The site on this target, an exonuclease domain-containing protein, mixes greasy side chains and exposed backbone with scattered charges of both signs. A nanobody has to cover the nonpolar surface without leaving those polar groups stranded. The structures and effects on binding described here all come from prediction, and none has been measured.

The target sequence is: MAGSREVVAMDCEMVGLGPLRESGLARCSLVNVYGAVLYDKFIRPEGEITDYRTRVSGVTPQHMVGATPFAVARLEVPFPSSPTAAEL

The starting nanobody is: QVQLVESGGGLVQAGGSLTLSCVASGRTDSINIMGWFRQAPGKEREFVAAIVWVTGDPNYADSVKGRFTISRDDAKNTVYLQMNSLKPEETAVYYCAALTYERAGSGWEYILYWGQGTQVTVSS

The predicted pose of the binder on its target:
């Protein structure tokens, strides 16, 4: 009851950046096992989006209007694929 | 490893105001988001408001926008919910929640901690 805890899953959507269409983060959400949404932001990746990958990502150009800059989003929540996480 | 203690609940007349507080203790350096949920009798627990700890960026359920304000005090590890223009249908137990990123087993996980809840009763 009081003081209970639960695991929350992070779900990310990626788009293609630059001429090589390398993956960049464009949406991040944190949702618990019961469906409560704790964080859900469209993120403006650093670099030019060359492939929205909308069919699988669900990300559209309209979502990028007013999206959270990547530098801000990484301060708000840790991303598992960060250089620090990869070195672990 | 995070403990949350809510306070400030009580009885208030419709149209009135009330401020809830939640103090976090323990491994508070791992907290990324704090927020408030509520649960009325016979209903599912629902999101009310949350604040991103580092940036102070708030978000609200549509039903409370313009009437409720979430804020934080870094020095006290405390989140507040100012509730104005309260409606009888907002009678519920209000729960504080804190989202952390911490080591669990062999990896890193997001863990959501819950407080015990504080009763808010809005009379007509």
């Amino acid at each position: 009851m009081a003081g209970s805890r639960e695991v929350v899953a992070m779900d990310c959507e990626m788009v293609g950046l630059g001429p090589l269409r390398e993956s960049g983060l464009a949406r991040c959400s944190l949702v618990n096992v019961y469906g409560a949404v704790l964080y859900d932001k469209f993120i403006r990746p650093e670099g030019e989006i060359t492939d929205y990958r909308t069919r699988v990502s669900g990300v559209t150009p309209q979502h990028m209007v007013g999206a959270t800059p990547f530098a801000v989003a990484r301060l708000e929540v840790p991303f598992p694929s960060s250089p620090t996480a990869a070195e672990l | 490893q995070v403990q949350l203690v809510e306070s400030g609940g009580g009885l208030v007349q419709a149209g009135g105001s009330l401020t809830l507080s939640c103090v976090a203790s323990g491994r508070t350096d791992s907290i990324n988001i704090m927020g408030w949920f509520r649960q009325a009798p016979g209903k599912e627990r629902e999101f009310v408001a949350a604040i991103v700890w580092v940036t102070g960026d708030p978000n609200y359920a549509d039903s409370v926008k313009g009437r409720f304000t979430i804020s934080r005090d870094d020095a006290k590890n405390t989140v507040y919910l100012q509730m104005n223009s309260l409606k009888p249908e907002e009678t519920a137990v209000y729960y504080c929640a804190a989202l952390t990123y911490e080591r669990a087993g062999s990896g890193w996980e997001y863990i959501l901690y819950w407080g015990q809840g504080t009763q808010v009763t809005v009379s007509s």

Residues are numbered sequentially along each chain, not by an antibody scheme. Mutations are always in the binder, and each variant is built on the best design so far and compared with it.

Put simply, Asn32→Arg in CDR1 is predicted to make the binder stick more tightly. The asparagine only grazes the target's Glu76, Val77 and Pro78, whereas arginine lies against Pro78, so its longer aliphatic stem probably supplies useful packing. Arg32 is carried forward.

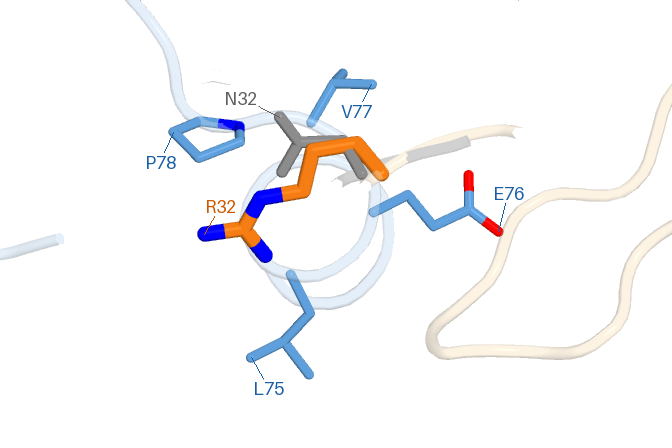
Asn32→Arg beside target Glu76, Val77 and Pro78, with the old side chain gray, the new one orange and target residues blue. The close-ups each come from a single predicted structure, whose polar contacts are dashed; some don't hold up in repeat predictions, and the text doesn't count them.

Take Ile33→Phe in CDR1 with Leu99→Ile in CDR3. The pair hurts predicted binding badly and is dropped. Phe33 adds the target's Leu30 and Val77 to its Tyr39 contact, while Ile99 keeps target Leu38 but loses Val8 and Leu30. Either the bulky ring or the altered branching could spoil the fit.

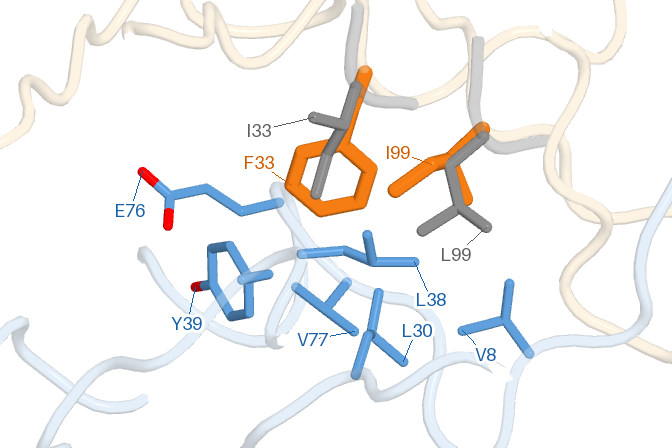
Ile33→Phe and Leu99→Ile among target Val8, Leu30, Leu38, Tyr39 and Val77.

After Leu112→Tyr in CDR3, the modelled grip is far looser, so leucine stays. Leu112 pairs its backbone with the target's Glu6 and packs against Glu6, Asn32 and Leu38. Tyrosine loses Asn32 and pairs with Ser4 instead, suggesting that the ring pushes the loop out of register.

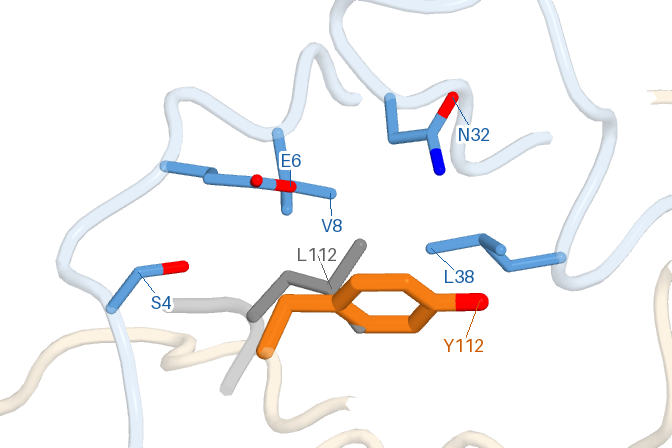
Leu112→Tyr with target Ser4, Glu6, Asn32 and Leu38.

Val52→Ile and Thr55→Ser, both in CDR2, together tighten predicted binding. Position 52 still rests on the target's Tyr39 and Glu76, and position 55 still hydrogen-bonds to Glu76. Adding one carbon and removing another may let the binder settle better, since framework Arg45 and Phe47 now reach target Tyr34 and Ala36. Both mutations are kept, with the credit shared.

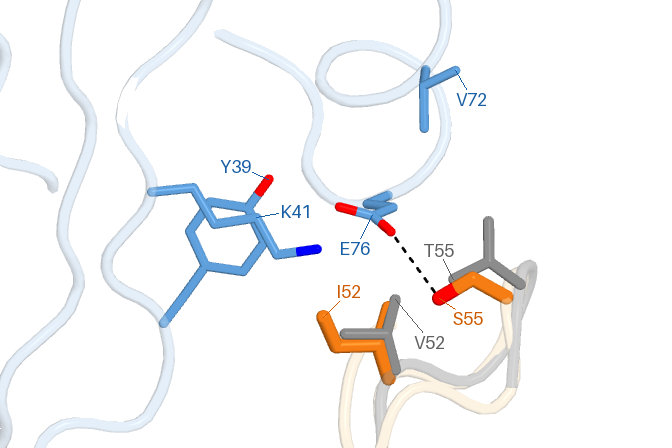
Val52→Ile and Thr55→Ser near target Tyr39 and Glu76.

Consider Glu109→Asp in CDR3. It leaves predicted binding about the same. Glutamate leans on the target's Val7, which the shorter aspartate hardly reaches, so that contact seems to be worth little. Glu109 stays.

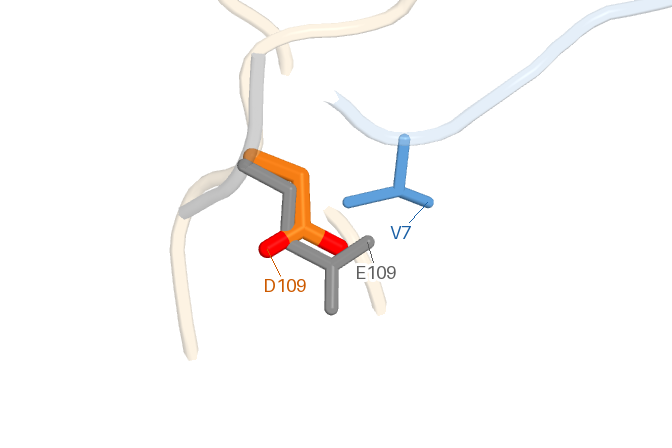
Glu109→Asp beside target Val7.

With Ile33→Ser and Glu109→Gln, the binder is expected to hold on far more loosely, and neither is kept. Gln109 preserves the contact with target Val7. Ser33, however, trades packing on the target's Leu38 and Tyr39 for a hydrogen bond to the Leu38 backbone. That lost nonpolar cover is the likelier cause.

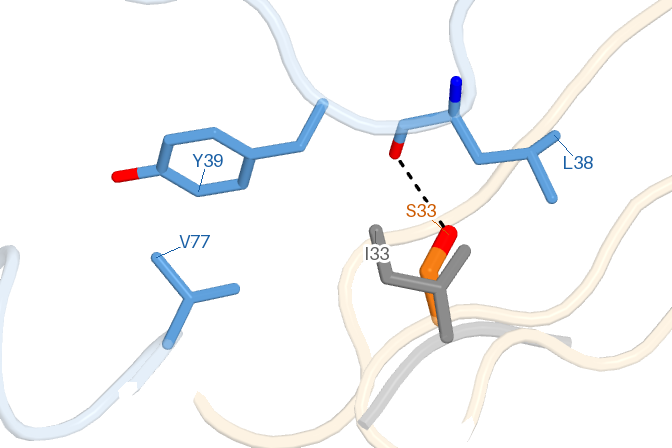
Ile33→Ser near target Leu38 and Tyr39.

In short, Asp57→Ser in CDR2 with Ile111→Leu in CDR3 makes the modelled binder stick less tightly. Serine gives up the salt bridge to the target's Lys41, while Leu111 keeps target Arg5 and adds Val7. Leaving the lysine without a partner may be the cost, though the two effects cannot be separated. Both are discarded.

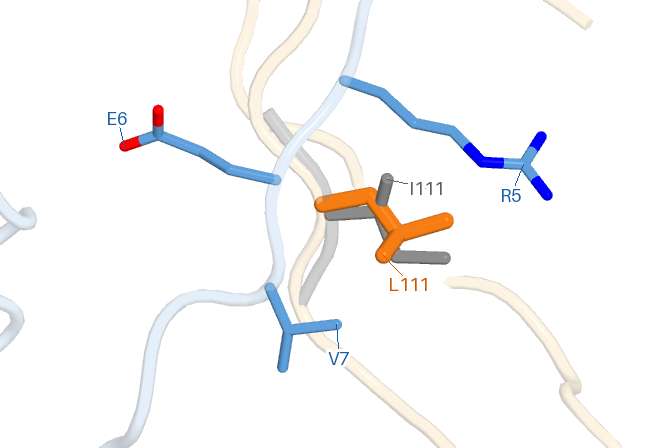
Ile111→Leu alongside target Arg5, Glu6 and Val7.

Now take Ala104→Ser in CDR3. It makes no real difference to predicted binding and is not adopted here. Neither side chain touches the target consistently, so the new hydroxyl presumably just faces solvent.

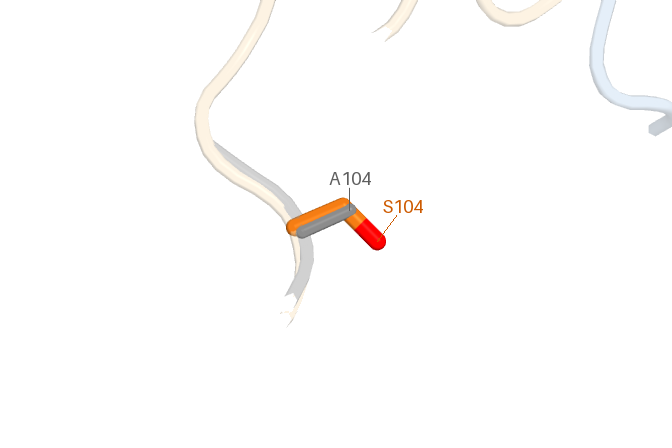
Ala104→Ser, with no target residue close enough to draw.

After Asp57→Gln, the predicted hold is about as tight as before. The salt bridge to the target's Lys41 becomes a hydrogen bond, and the binder's negative charge no longer sits beside target Glu76. A weaker attraction and a relieved repulsion may roughly cancel. Asp57 remains.

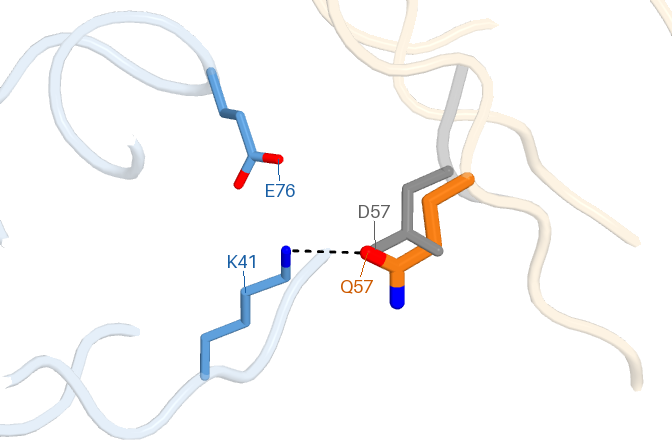
Asp57→Gln with target Lys41 and Glu76.

Ile52→Gln with Leu112→Asn makes the binder stick far less tightly in the model, and both are dropped. Gln52 keeps the target's Tyr39 but leaves Glu76. Asn112 retains the backbone bond to target Glu6 but no longer packs against Asn32 or Leu38. Each puts an amide where a hydrocarbon sat, which is probably expensive to bury.

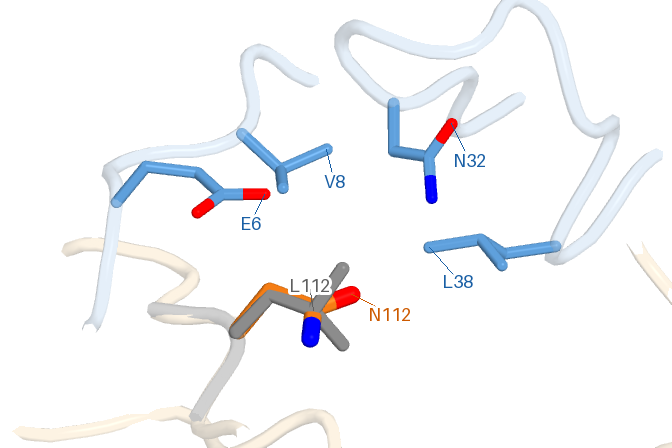
Leu112→Asn among target Glu6, Val8, Asn32 and Leu38.

Let's look at Ile33→Tyr. It does heavy damage to predicted binding, so isoleucine stays. Tyrosine touches the target's Leu38 and hydrogen-bonds to its backbone, but loses Tyr39. Read alongside the phenylalanine and serine variants, this suggests a space suited to a medium-sized aliphatic side chain.

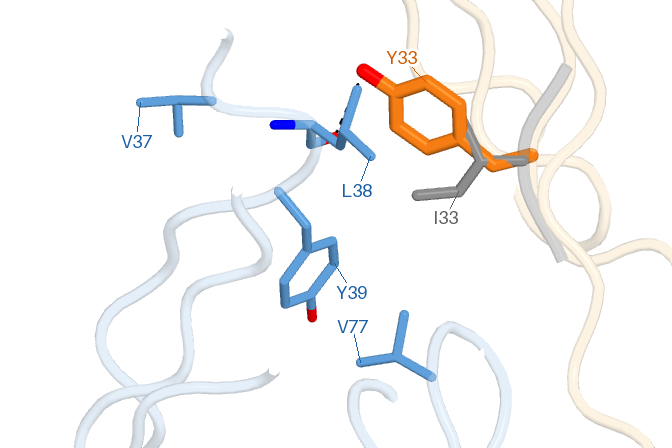
Ile33→Tyr near target Val37, Leu38 and Tyr39.

After the reversions Arg32→Asn and Ile52→Val, the computed grip is looser. The binder's Asn32 hydrogen-bonds to the backbone of target Glu76 but gives up Pro78, while Val52 touches the same target residues as isoleucine. This agrees with the earlier gain from arginine, and Arg32 and Ile52 both stay.

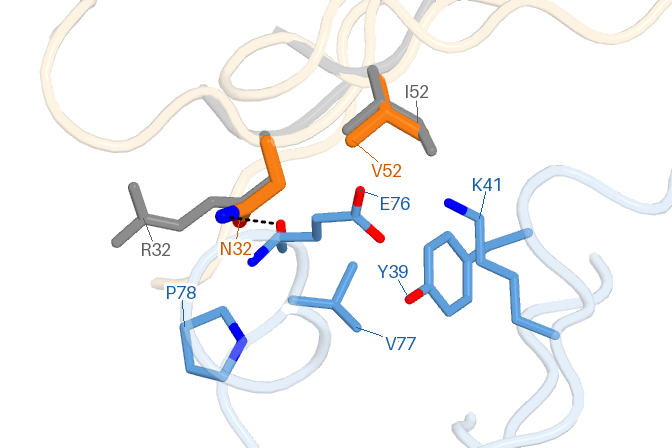
Arg32→Asn and Ile52→Val with target Tyr39, Glu76 and Pro78.

Put plainly, Glu109→Val with Tyr110→Ala in CDR3 is predicted to weaken binding greatly, and the pair is set aside. Val109 loses the target's Val7. Ala110 keeps the backbone pairing with target Val8, but forfeits the ring's packing on Val8, Met10, Leu30 and Val77 and its hydrogen bond to the Pro78 backbone. Uncovering that hydrophobic patch is probably the larger loss.

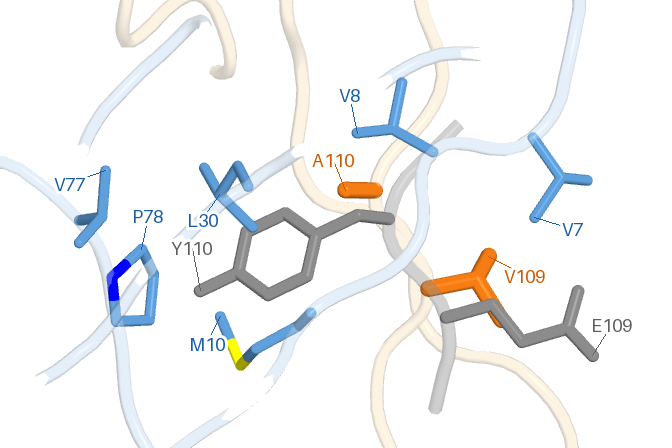
Tyr110→Ala and Glu109→Val with target Val7, Val8, Met10, Leu30, Val77 and Pro78.

Consider Val54→Phe in CDR2 with Tyr110→Val. Predicted binding suffers severely, and neither is retained. Phe54 adds the target's Glu76 to its Leu75 contact, but Val110 reaches only target Val8. The ring at 54 may contribute to the loss, yet valine looks simply too short to stand in for tyrosine.

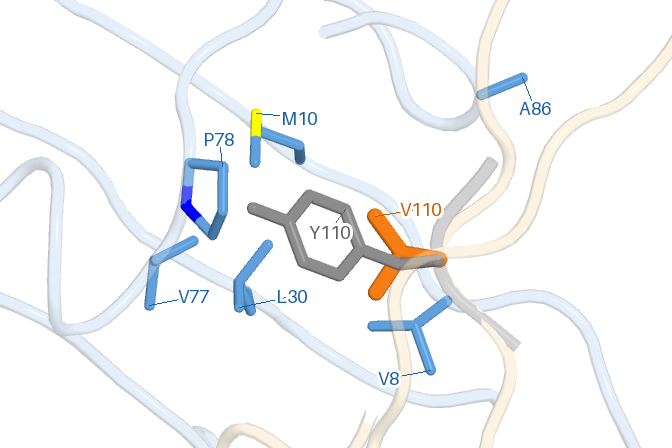
Tyr110→Val facing target Val8, Met10, Leu30 and Val77.

When Leu112→Tyr is tried with Ile52 and Ser55 in place, the modelled hold is again far looser. Tyrosine hydrogen-bonds to the target's Asn32 but leaves Leu38, and its backbone once more slips from Glu6 to Ser4. The repeat strengthens the case that the ring displaces the loop. Leu112 is retained.

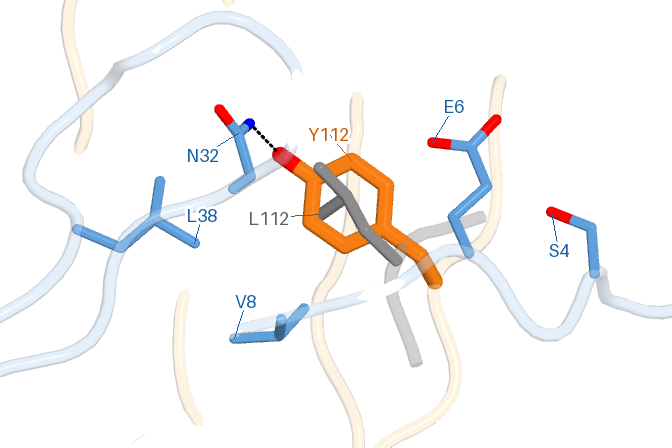
Leu112→Tyr near target Ser4, Glu6, Asn32 and Leu38.

Trp108→Leu with Tyr110→Phe, both in CDR3, makes the binder stick less tightly in the prediction, so neither goes forward. Phe110 covers the same target patch and adds Pro78 and Pro80, but has no hydroxyl for the Pro78 backbone. That bond may matter. Position 108 makes no consistent target contact either way, although tryptophan could support the loop's shape.

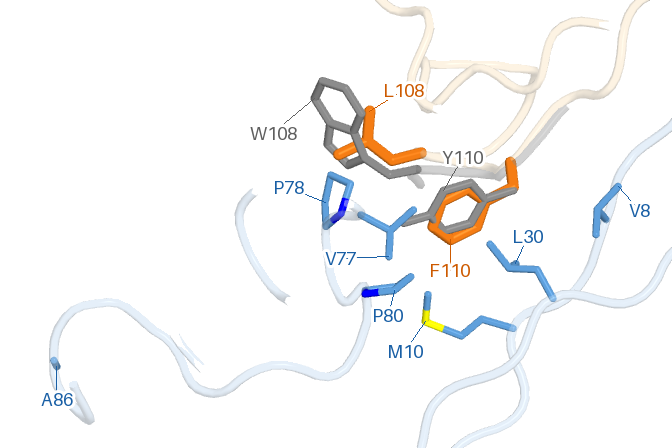
Tyr110→Phe and Trp108→Leu with target Val8, Met10, Leu30, Val77, Pro78 and Pro80.

Take Leu99→Tyr with Tyr113→Arg, also in CDR3. The combination sharply reduces predicted binding and is dropped. Tyr99 keeps the target's Val8 and Leu38 and hydrogen-bonds to its Asn32, but the binder's Phe37 loses target Ala36 and Leu38. Arg113 replaces packing on target Arg5 with a nearby like charge. Crowding and repulsion are both plausible causes.

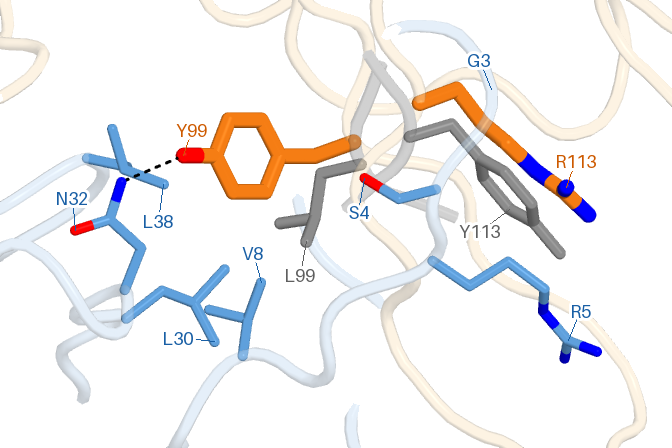
Leu99→Tyr and Tyr113→Arg with target Arg5, Val8, Asn32 and Leu38.

After Ala104→Ser with Leu112→Met, the binder is expected to hold on more tightly, and both are kept. Ser104 now hydrogen-bonds to the target's Arg5. Met112 preserves the backbone bond and packing with target Glu6, though it loses Asn32 and Leu38. Serine alone was neutral, which points to methionine or to the combination. A flexible side chain may let the loop settle, but the contacts do not fully explain the gain.

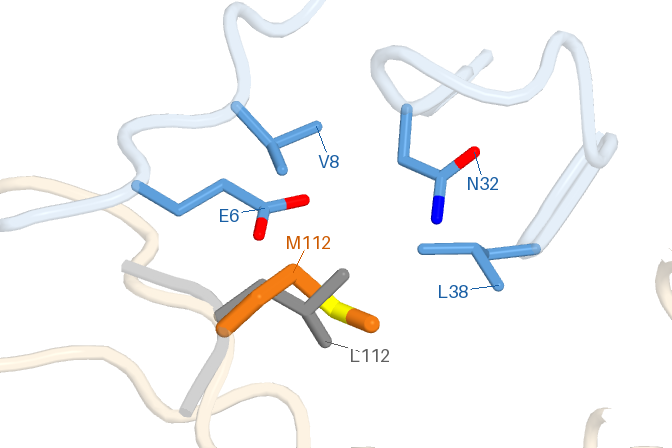
Leu112→Met among target Glu6, Val8, Asn32 and Leu38.

That variant is the best overall, with a confidently modelled interface and far better predicted binding than the start. It carries Asn32→Arg, Val52→Ile, Thr55→Ser, Ala104→Ser and Leu112→Met.

Its sequence is: QVQLVESGGGLVQAGGSLTLSCVASGRTDSIRIMGWFRQAPGKEREFVAAIIWVSGDPNYADSVKGRFTISRDDAKNTVYLQMNSLKPEETAVYYCAALTYERSGSGWEYIMYWGQGTQVTVSS

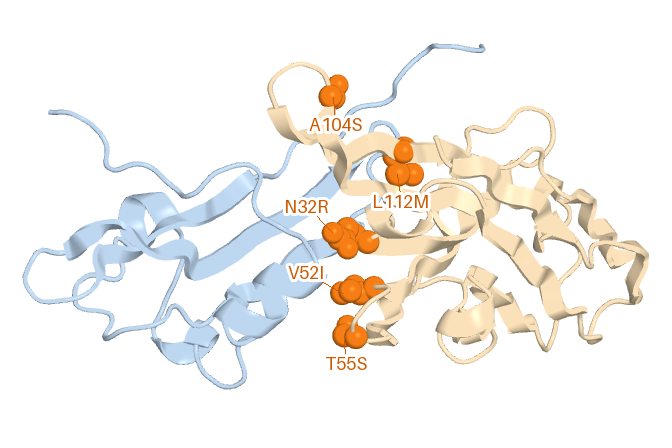
The whole final complex, with the target pale blue, the binder pale orange and side chains that differ from the start as orange spheres.

For this target, the predictions favor a CDR3 whose backbone pairs with target Val8 and Glu6 through binder positions 110 and 112. Position 110 does best with tyrosine, which covers the target's Met10, Leu30 and Val77 and hydrogen-bonds to the Pro78 backbone. Position 112 suits methionine or leucine. Around the target's Leu38 and Tyr39, the preference is for medium-sized aliphatic side chains, namely the binder's Ile33, Ile52 and Leu99.

At the rim, the models favor arginine at 32 against target Pro78, a small hydroxyl at 55 for Glu76, and aspartate or glutamine at 57 for Lys41. They argue against tyrosine at 33 or 112 and, less directly because those mutations came in pairs, against shrinking 110, making 33, 52 or 112 small or polar, and placing a positive charge beside target Arg5. Here an extra hydrogen bond is seldom predicted to pay for disturbed nonpolar packing.